# Fitting a nanobody to an AbiEi antitoxin domain protein

The surface covered by this nanobody was a patch of helices and loops, rich in arginine and bearing an exposed tryptophan, on an AbiEi antitoxin C-terminal domain-containing protein from Agrococcus. All structures and binding effects described here were computed, not measured.

Target sequence: MLSIAERSAMRLDGDLVDLADSARHVDRLVSPADRLRSLRLPLAPVHIVSGLAAAWIHGAAPLPRTIDVATLRHRRADVPAGCRALIRRIALDTCLVVDGVRVTSPRRTAVDLLADDPYDEVARAAIRLLVDDVREVRWAIPGSGRSRIERSIARLDALALPPISRP

Starting nanobody: QVQLQESGGGLVQAGGSLRLSCAASGSINPNTNFGWYRQAPGKEREFVAGINSDGSTDYADSVKGRFTISRDNDTVYLQMNSLKPEDTAVYYCAANAQNLEDEDYWRDYWGQGTQVTVSS

Structure prediction before any mutation:
Amino acid sequence: MLSIAERSAMRLDGDLVDLADSARHVDRLVSPADRLRSLRLPLAPVHIVSGLAAAWIHGAAPLPRTIDVATLRHRRADVPAGCRALIRRIALDTCLVVDGVRVTSPRRTAVDLLADDPYDEVARAAIRLLVDDVREVRWAIPGSGRSRIERSIARLDALALPPISRP
Amino acid sequence: QVQLQESGGGLVQAGGSLRLSCAASGSINPNTNFGWYRQAPGKEREFVAGINSDGSTDYADSVKGRFTISRDNDTVYLQMNSLKPEDTAVYYCAANAQNLEDEDYWRDYWGQGTQVTVSS
Repeated sequence: MLSIAERSAMRLDGDLVDLADSARHVDRLVSPADRLRSLRLPLAPVHIVSGLAAAWIHGAAPLPRTIDVATLRHRRADVPAGCRALIRRIALDTCLVVDGVRVTSPRRTAVDLLADDPYDEVARAAIRLLVDDVREVRWAIPGSGRSRIERSIARLDALALPPISRP
Repeated sequence: QVQLQESGGGLVQAGGSLRLSCAASGSINPNTNFGWYRQAPGKEREFVAGINSDGSTDYADSVKGRFTISRDNDTVYLQMNSLKPEDTAVYYCAANAQNLEDEDYWRDYWGQGTQVTVSS
């Protein structure tokens, strides 16, 4: 029986990498509900799965190590063990219901990833998969405001540039 | 709260033009952004065009050069030229409205949709 640590190490090696898990046993027909259920977390309608965890549920990212969850009441105590509490007001009309649990929509998830840290290669790749063209989310980034929003716009503009081809 | 009402849909021949309108009413702030989406039968809703409060615009590749989004205060337009049968869909107006006190709290609003049918 492999420990969690051993499964994680195999996950990084390449052969049975799950990136493999995404590969998720390489089933392209695995649904968002199947992914959510596989977490085996006591999530309820008060919970909102966000961030890279939401991206993973949508099929746009590998399973993250940390499952970000917001709640309707914005309290850490409402978040189950095994999740990281995200203290953020999230409007329900930017969420979908997946197997009785709220998950930020693909578009909302892309906007959140543009704003949040860490903003790494995984986040950037997820954004590109969450939407057909990253430019299509520009209108959904809230207007002017704090530097966090301005950072989101700058990150989006950089993602929208054509890739530079080099031999 | 924001209400969106689309108009201007209808039946048109391929190669023709239509202009869709979206009248926004209610508590609309100046930072509100607008977009158009469409949904063909049996398909998922897809992005068509967006316009920000600063006037910048974005388009799906499938409509770029043929469609133009524009805005006059709280009315948003979609001028659709050179229509093709694959443009047949229900077109939805959408708005993204920010809470000015909490930048993380923003809402999406959707209209009821207007049918566009392009005959070949």

Numbering is sequential along each chain, with no antibody scheme. Each mutant was made from the template, meaning the best design up to that point.

## 1. Ile51→Val, Ser56→Glu and Glu103→Asp

In CDR2, Ile51 and Ser56 grazed the target's Trp139 and Arg138 respectively, while Glu103 in CDR3 lay against its Arg146. The predicted verdict was greatly reduced binding. No reliable pose emerged, so contacts could not explain the loss, and the starting design stayed as the template.

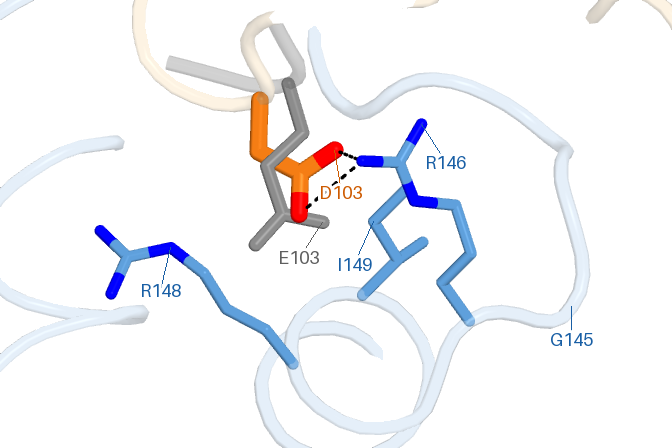
Glu103→Asp near target Arg146 and Arg148, with the old side chain gray, the new one orange and target residues blue. Here and below, any dashes link polar atoms that lie close in one sampled model; the discussion ignores those that don't recur across predictions.

## 2. Phe34→Leu

Phe34 in CDR1 only brushed the target's Trp139. Leucine was predicted to make the nanobody a looser binder. The contact remained marginal, so the cost may have lain in the nanobody's own packing.

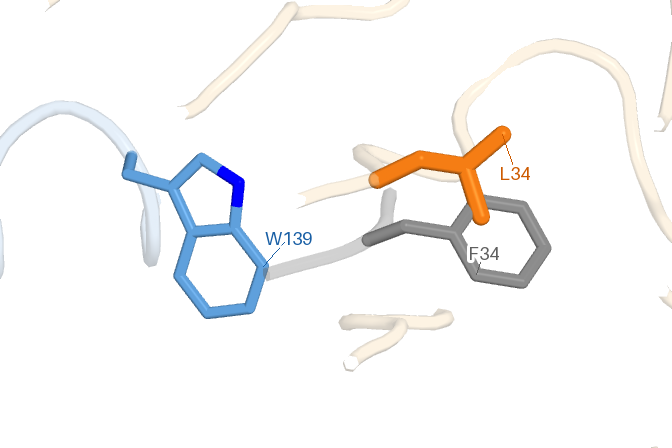
Phe34→Leu beside target Trp139.

## 3. Asn96→Val, Trp106→Tyr and Arg107→His

In CDR3, Asn96 rested on target Trp139 and Ala140, and Trp106 sat among target Thr94, Arg108, Val111 and Pro142. The binder's Arg107 lay on target Ala91 and formed a salt bridge with Asp93. Once these replacements were in place, the modelled nanobody bound more tightly, and it became the template.

Val96 offered the same neighbors a nonpolar surface, Tyr106 added a hydrogen bond to target Arg108, and His107 held target Asp93 by a hydrogen bond. Shedding a positive charge near so many arginines may also have helped, but the contributions could not be separated.

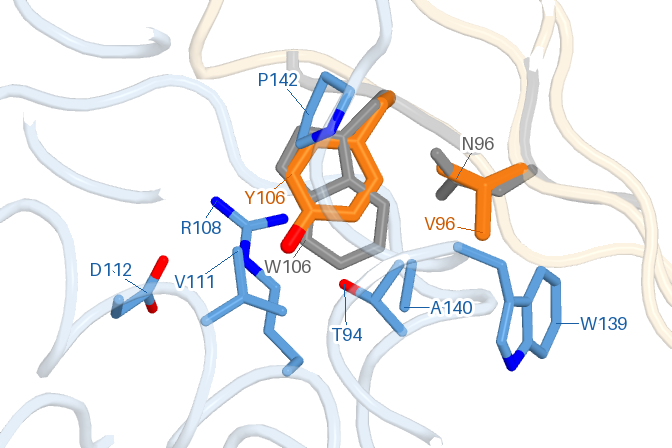
Trp106→Tyr and Asn96→Val among target Thr94, Arg108, Trp139, Ala140 and Pro142.

## 4. Asn52→Arg and Glu103→Pro

Asn52 in CDR2 hydrogen-bonded to target Arg138, and Glu103 now leaned on target Arg148. When the pair of replacements was introduced, predicted binding improved, and both were carried forward.

Arg52 reached the target backbone at Arg138, Ile141 and Gly143. A guanidinium group can donate hydrogen bonds to several carbonyls, which may explain why a cation suited this basic surface. Pro103 scarcely met the target but may have stiffened CDR3. Elsewhere, the binder's Tyr37 gained a hydrogen bond to target Trp139, and its Ser56 and Asp58 made new contacts with target Arg138.

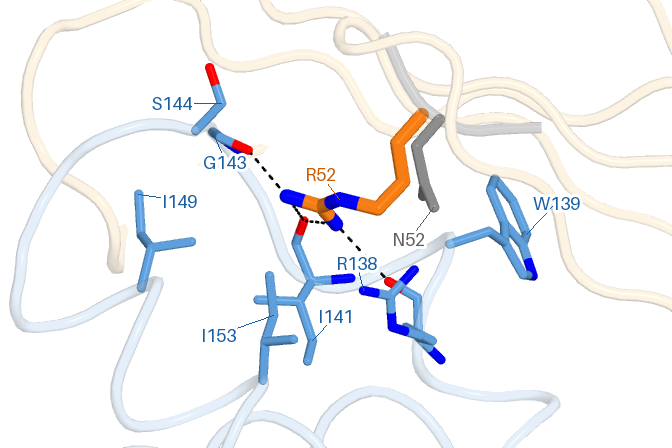
Asn52→Arg beside target Arg138, Trp139, Ile141 and Gly143.

## 5. Pro30→Ser

Pro30 in CDR1 had no persistent contact with the target. Incorporating serine left the computed affinity essentially unaltered. Serine found no partner either, as expected outside the interface, and the template kept proline.

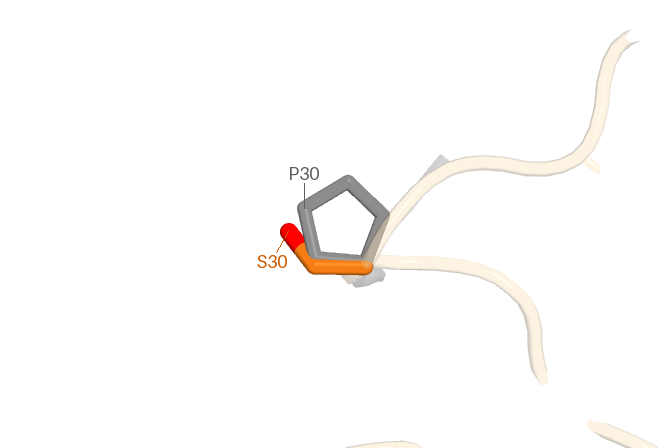
Pro30→Ser, with no target residue near enough to be drawn.

## 6. Ala94→Asn and Tyr106→Leu

The binder's Ala94 lay against target Trp139, while Tyr106 touched target Thr94 and Pro142 and hydrogen-bonded to Arg108. The computed verdict on this mutant was reduced binding.

Asn94 traded the tryptophan contact for a hydrogen bond to target Arg107. Leu106 lost both Thr94 and the bond to Arg108, and the binder's Tyr37 lost its bond to target Trp139. The new polar contacts apparently did not repay these losses, though either replacement could have been responsible.

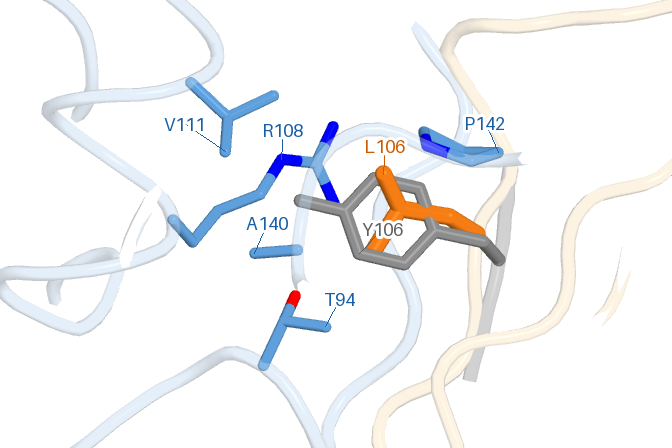
Tyr106→Leu among target Thr94, Arg108 and Pro142.

## 7. Arg52→Leu

Arg52 tied CDR2 to the target backbone at Arg138, Ile141 and Gly143. Leucine was predicted to give a far looser binder than the template.

It still lay against target Arg138 and Trp139, but its side chain could donate no hydrogen bonds. Because this replacement came alone, it was good evidence that the arginine's value lay in gripping the backbone.

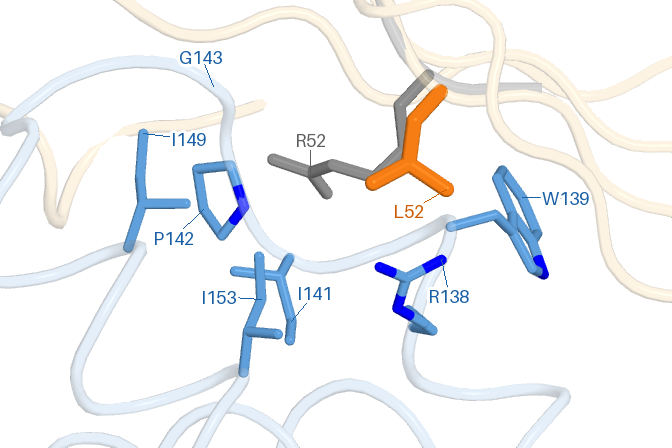
Arg52→Leu beside target Arg138, Trp139, Ile141 and Gly143.

## 8. Gln98→Leu and Asp104→Tyr

In CDR3, Gln98 rested on target Pro142 and bonded to the Gly143 backbone. Asp104 formed salt bridges with target Arg88 and Arg148, although it also sat near the target's Asp112. With both replacements in place, the modelled nanobody bound much more loosely.

Leu98 kept only the proline contact. Tyr104 reached target Val111 and Ala115 and hydrogen-bonded to Arg148, but the salt bridges were gone. Extra packing seemed a poor substitute for charge pairing, and the lost glutamine bond may have added to the cost.

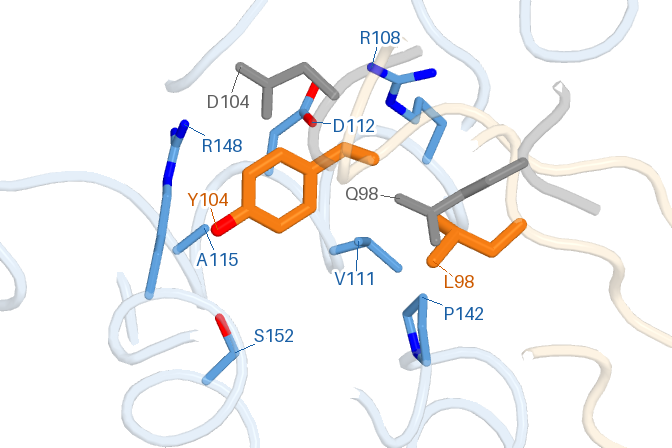
Asp104→Tyr and Gln98→Leu with target Val111, Ala115, Pro142 and Arg148.

## 9. Gln98→Leu, Asp104→Trp and Tyr105→Lys

This mutant altered the same glutamine and bridging aspartate, along with Tyr105, which lay across target Arg89, Ile90 and Ala91. When all three were replaced, predicted binding weakened sharply.

Trp104 packed along the target helix bearing Val111 and Ala115 but lost the salt bridges and a backbone hydrogen bond to target Arg108. Lys105 shifted toward target Asp93, and Leu98 again lacked the bond to Gly143. The losses shared with the previous mutant offered the simplest explanation.

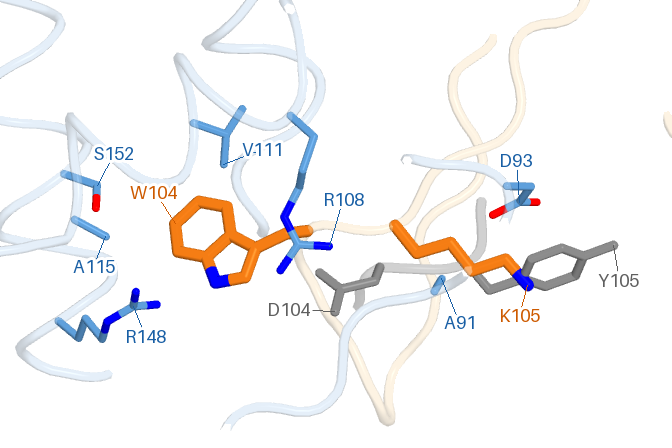
Asp104→Trp and Tyr105→Lys near target Asp93, Val111 and Arg148, with the old binder laid onto the new pose.

## 10. Asp58→Tyr

Asp58 in CDR2 formed a salt bridge with target Arg138. Incorporating tyrosine did not appreciably alter predicted affinity, so the aspartate stayed.

Tyr58 hydrogen-bonded to that arginine and touched target Trp139, while the binder's Arg52 and Ser56 lost bonds to target Gly143 and Arg138 respectively. Gains and losses probably cancelled.

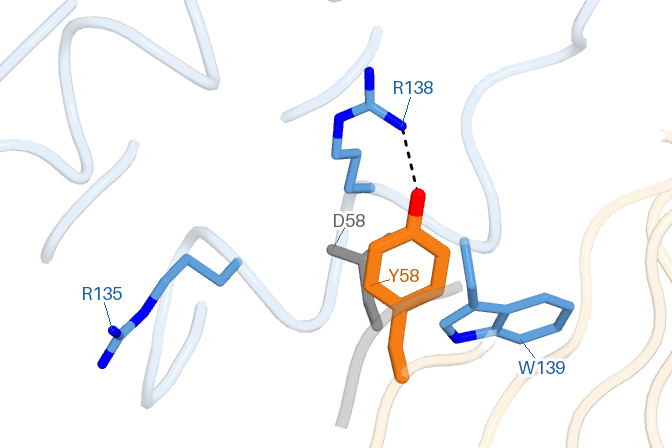
Asp58→Tyr beside target Arg135, Arg138 and Trp139.

## 11. Asn31→Arg, His107→Phe and Asp108→Asn

The binder's Asn31 hydrogen-bonded to target Ser144, and its His107 to target Asp93. Its Asp108 touched target Asp93 and Thr94 and paired with target Arg107. The predicted verdict was weaker binding.

Arg31 and Phe107 made only packing contacts, and Asn108 kept a backbone bond to Asp93 but lost the salt bridge. Each replacement removed a polar interaction, so any of them might have contributed.

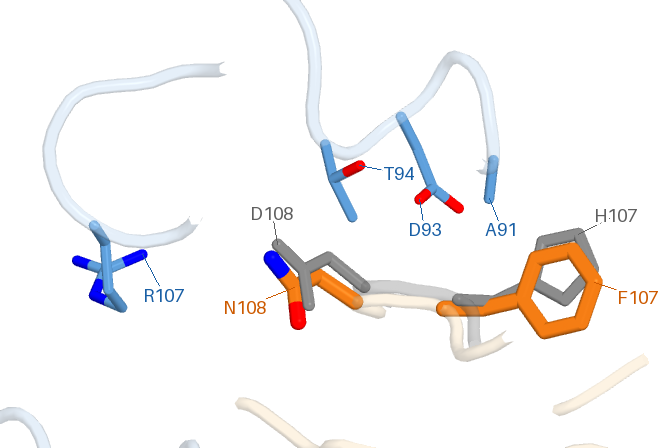
Asp108→Asn and His107→Phe with target Ala91, Asp93, Thr94 and Arg107.

## 12. Val96→Phe and Tyr106→Gln

Val96 fitted against target Trp139, Ala140 and Pro142, and Tyr106 spanned target Thr94, Arg108 and Pro142. The calculations made this mutant a far looser binder than the template.

Gln106 retained only the proline contact. Phe96 extended to target Arg107, while the binder's Tyr37 lost its bond to that arginine and Ala94 came away from target Trp139. Plausibly one site was overfilled and the other underfilled.

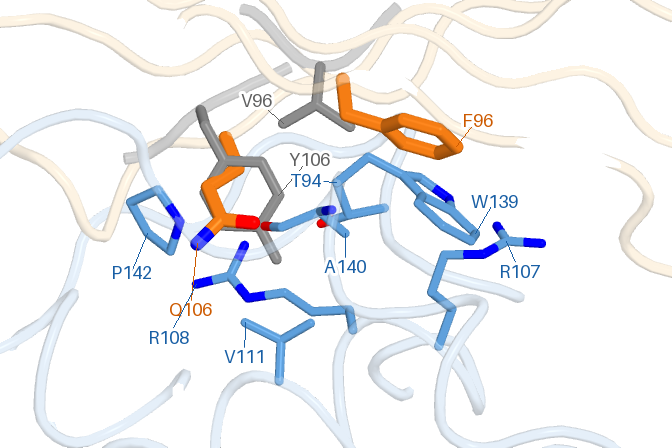
Tyr106→Gln and Val96→Phe among target Arg107, Arg108, Trp139 and Pro142.

## 13. Ser53→Gly, Tyr105→Asp and Asp108→Lys

Ser53 in CDR2 skimmed target Ser144, Tyr105 covered the target loop from Arg89 to Ala91, and Asp108 paired with target Arg107. Once all three were replaced, the nanobody was predicted to bind far more loosely.

There was no trustworthy pose to inspect. A lysine facing target Arg107 was a natural suspect on grounds of repulsion, but it was not tested alone.

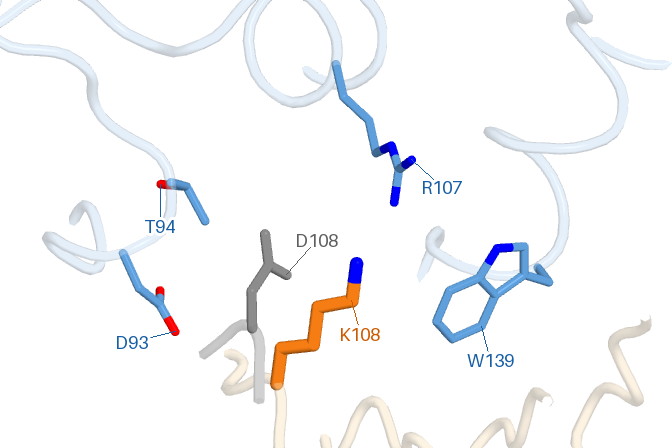
Asp108→Lys near target Asp93, Thr94, Arg107 and Trp139.

## 14. Phe34→Gln and Tyr106→Glu

Phe34 lay at the fringe of target Trp139, and Tyr106 both packed against and bonded to target Arg108. When glutamine and glutamate were introduced, computed binding weakened greatly.

The nanobody shifted on the target, Glu106 touched only target Pro142, and the binder's Tyr37, Arg52 and Gln98 all lost contacts. Like leucine and glutamine before it, glutamate seemed unable to stand in for the ring, although position 34 had already proved sensitive by itself.

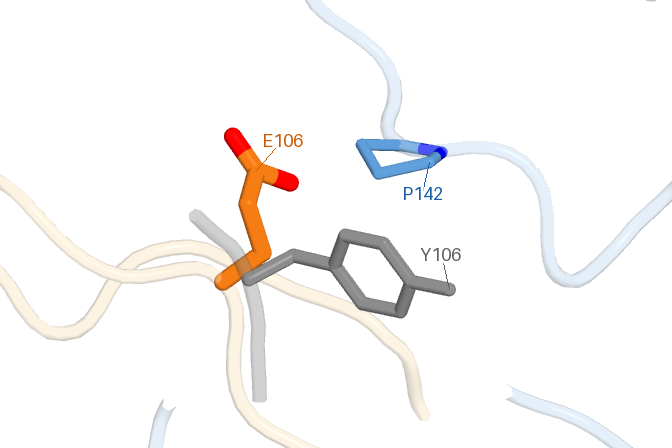
Tyr106→Glu beside target Pro142, with the old binder laid onto the new pose.

## 15. Asp108→Glu

The binder's Asp108 touched target Thr94, bonded through its backbone to Asp93 and formed a salt bridge with target Arg107. Incorporating glutamate boosted predicted affinity, and this mutant became the template.

Glu108 kept both polar interactions, while the binder's Arg52 moved its packing from target Trp139 to Ile153. The longer side chain may have allowed better salt-bridge geometry, but the contacts did not clearly explain the gain.

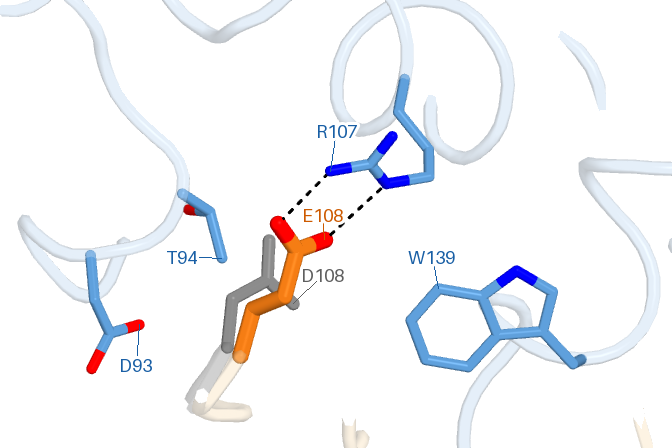
Asp108→Glu near target Asp93, Thr94, Arg107 and Trp139.

## 16. Ile51→Phe, Asp58→Trp and Glu101→Tyr

Ile51 hardly reached target Trp139, Asp58 lay against target Arg138, and Glu101 had no lasting target partner. The computed verdict was essentially unchanged binding, and the template stood.

Trp58 spread over target Arg135, Arg138 and Trp139 and bonded to the Arg135 backbone, whereas Phe51 and Tyr101 made no stable contact. As with tyrosine, a larger footprint at position 58 brought no evident benefit.

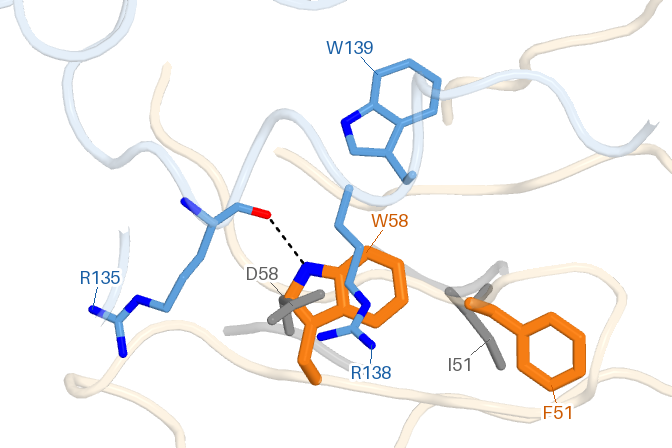
Asp58→Trp and Ile51→Phe with target Arg135, Arg138 and Trp139.

## 17. Tyr105→Asp

Tyr105 still covered target Arg89, Ile90 and Ala91. Aspartate was predicted to make the binder neither tighter nor looser, and it was not kept.

Asp105 touched only Arg89, so either the ring's packing was worth little or a favorable charge made up for it. This suggested that the loss in mutant 13 owed more to Lys108 or Gly53.

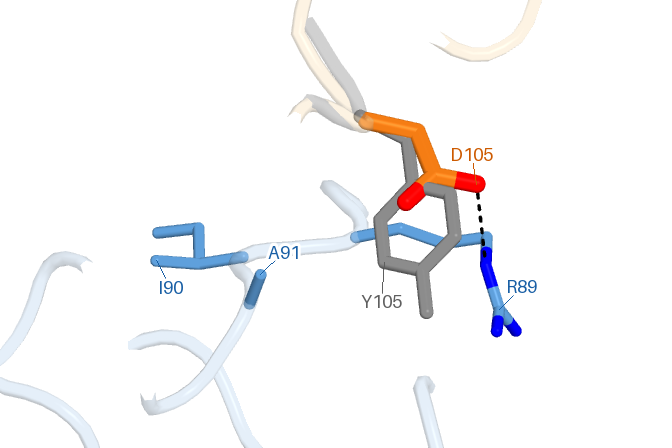
Tyr105→Asp against target Arg89, Ile90 and Ala91.

## 18. Gly35→Arg and Asp102→His

Gly35 in CDR1 made glancing contact with target Trp139, as did Asp102 in CDR3 with target Arg89. With both replaced, the nanobody was expected to bind much more loosely, and the mutant was set aside.

No dependable pose was found. Arginine may have lacked room beside the tryptophan or been repelled by target Arg107, but a role for His102 could not be excluded.

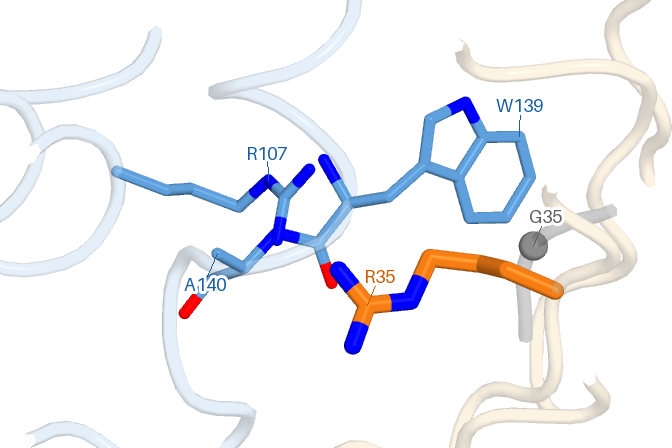
Gly35→Arg near target Arg107, Trp139 and Ala140.

## The final design and what the target wanted

The best design was mutant 15, predicted to bind far better than the start and with a confidently modelled interface. It carried Asn52→Arg, Asn96→Val, Glu103→Pro, Trp106→Tyr, Arg107→His and Asp108→Glu.

Final nanobody: QVQLQESGGGLVQAGGSLRLSCAASGSINPNTNFGWYRQAPGKEREFVAGIRSDGSTDYADSVKGRFTISRDNDTVYLQMNSLKPEDTAVYYCAAVAQNLEDPDYYHEYWGQGTQVTVSS

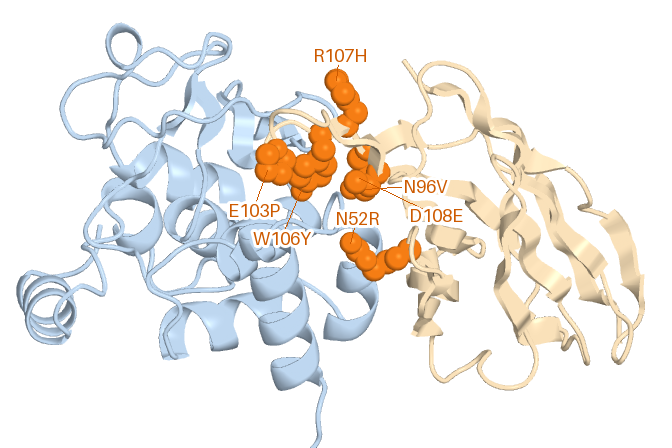
The final complex, with the target pale blue, the binder pale orange and side chains that differ from the start as orange spheres.

The predictions favored a snug enclosure for target Trp139, built from the binder's Asn33, aromatic Tyr37 and Phe47, and small nonpolar Ala94 and Val96. The clearest preferences, each isolated by a single replacement, were arginine at binder position 52 to hold the target backbone, glutamate at 108 to meet target Arg107, and phenylalanine at 34, probably as internal support. Combined replacements also pointed to aspartate at 104 facing target Arg148, tyrosine at 106 against target Arg108, and a hydrogen-bonding histidine at 107 beside target Asp93.

Binder positions 30, 58 and 105 tolerated the replacements tried alone there, without gain. The predictions argued against removing the acids at 104 and 108, giving up the ring at 106, crowding the tryptophan from positions 35 or 96, and trading the backbone grip of Arg52 for hydrophobic packing.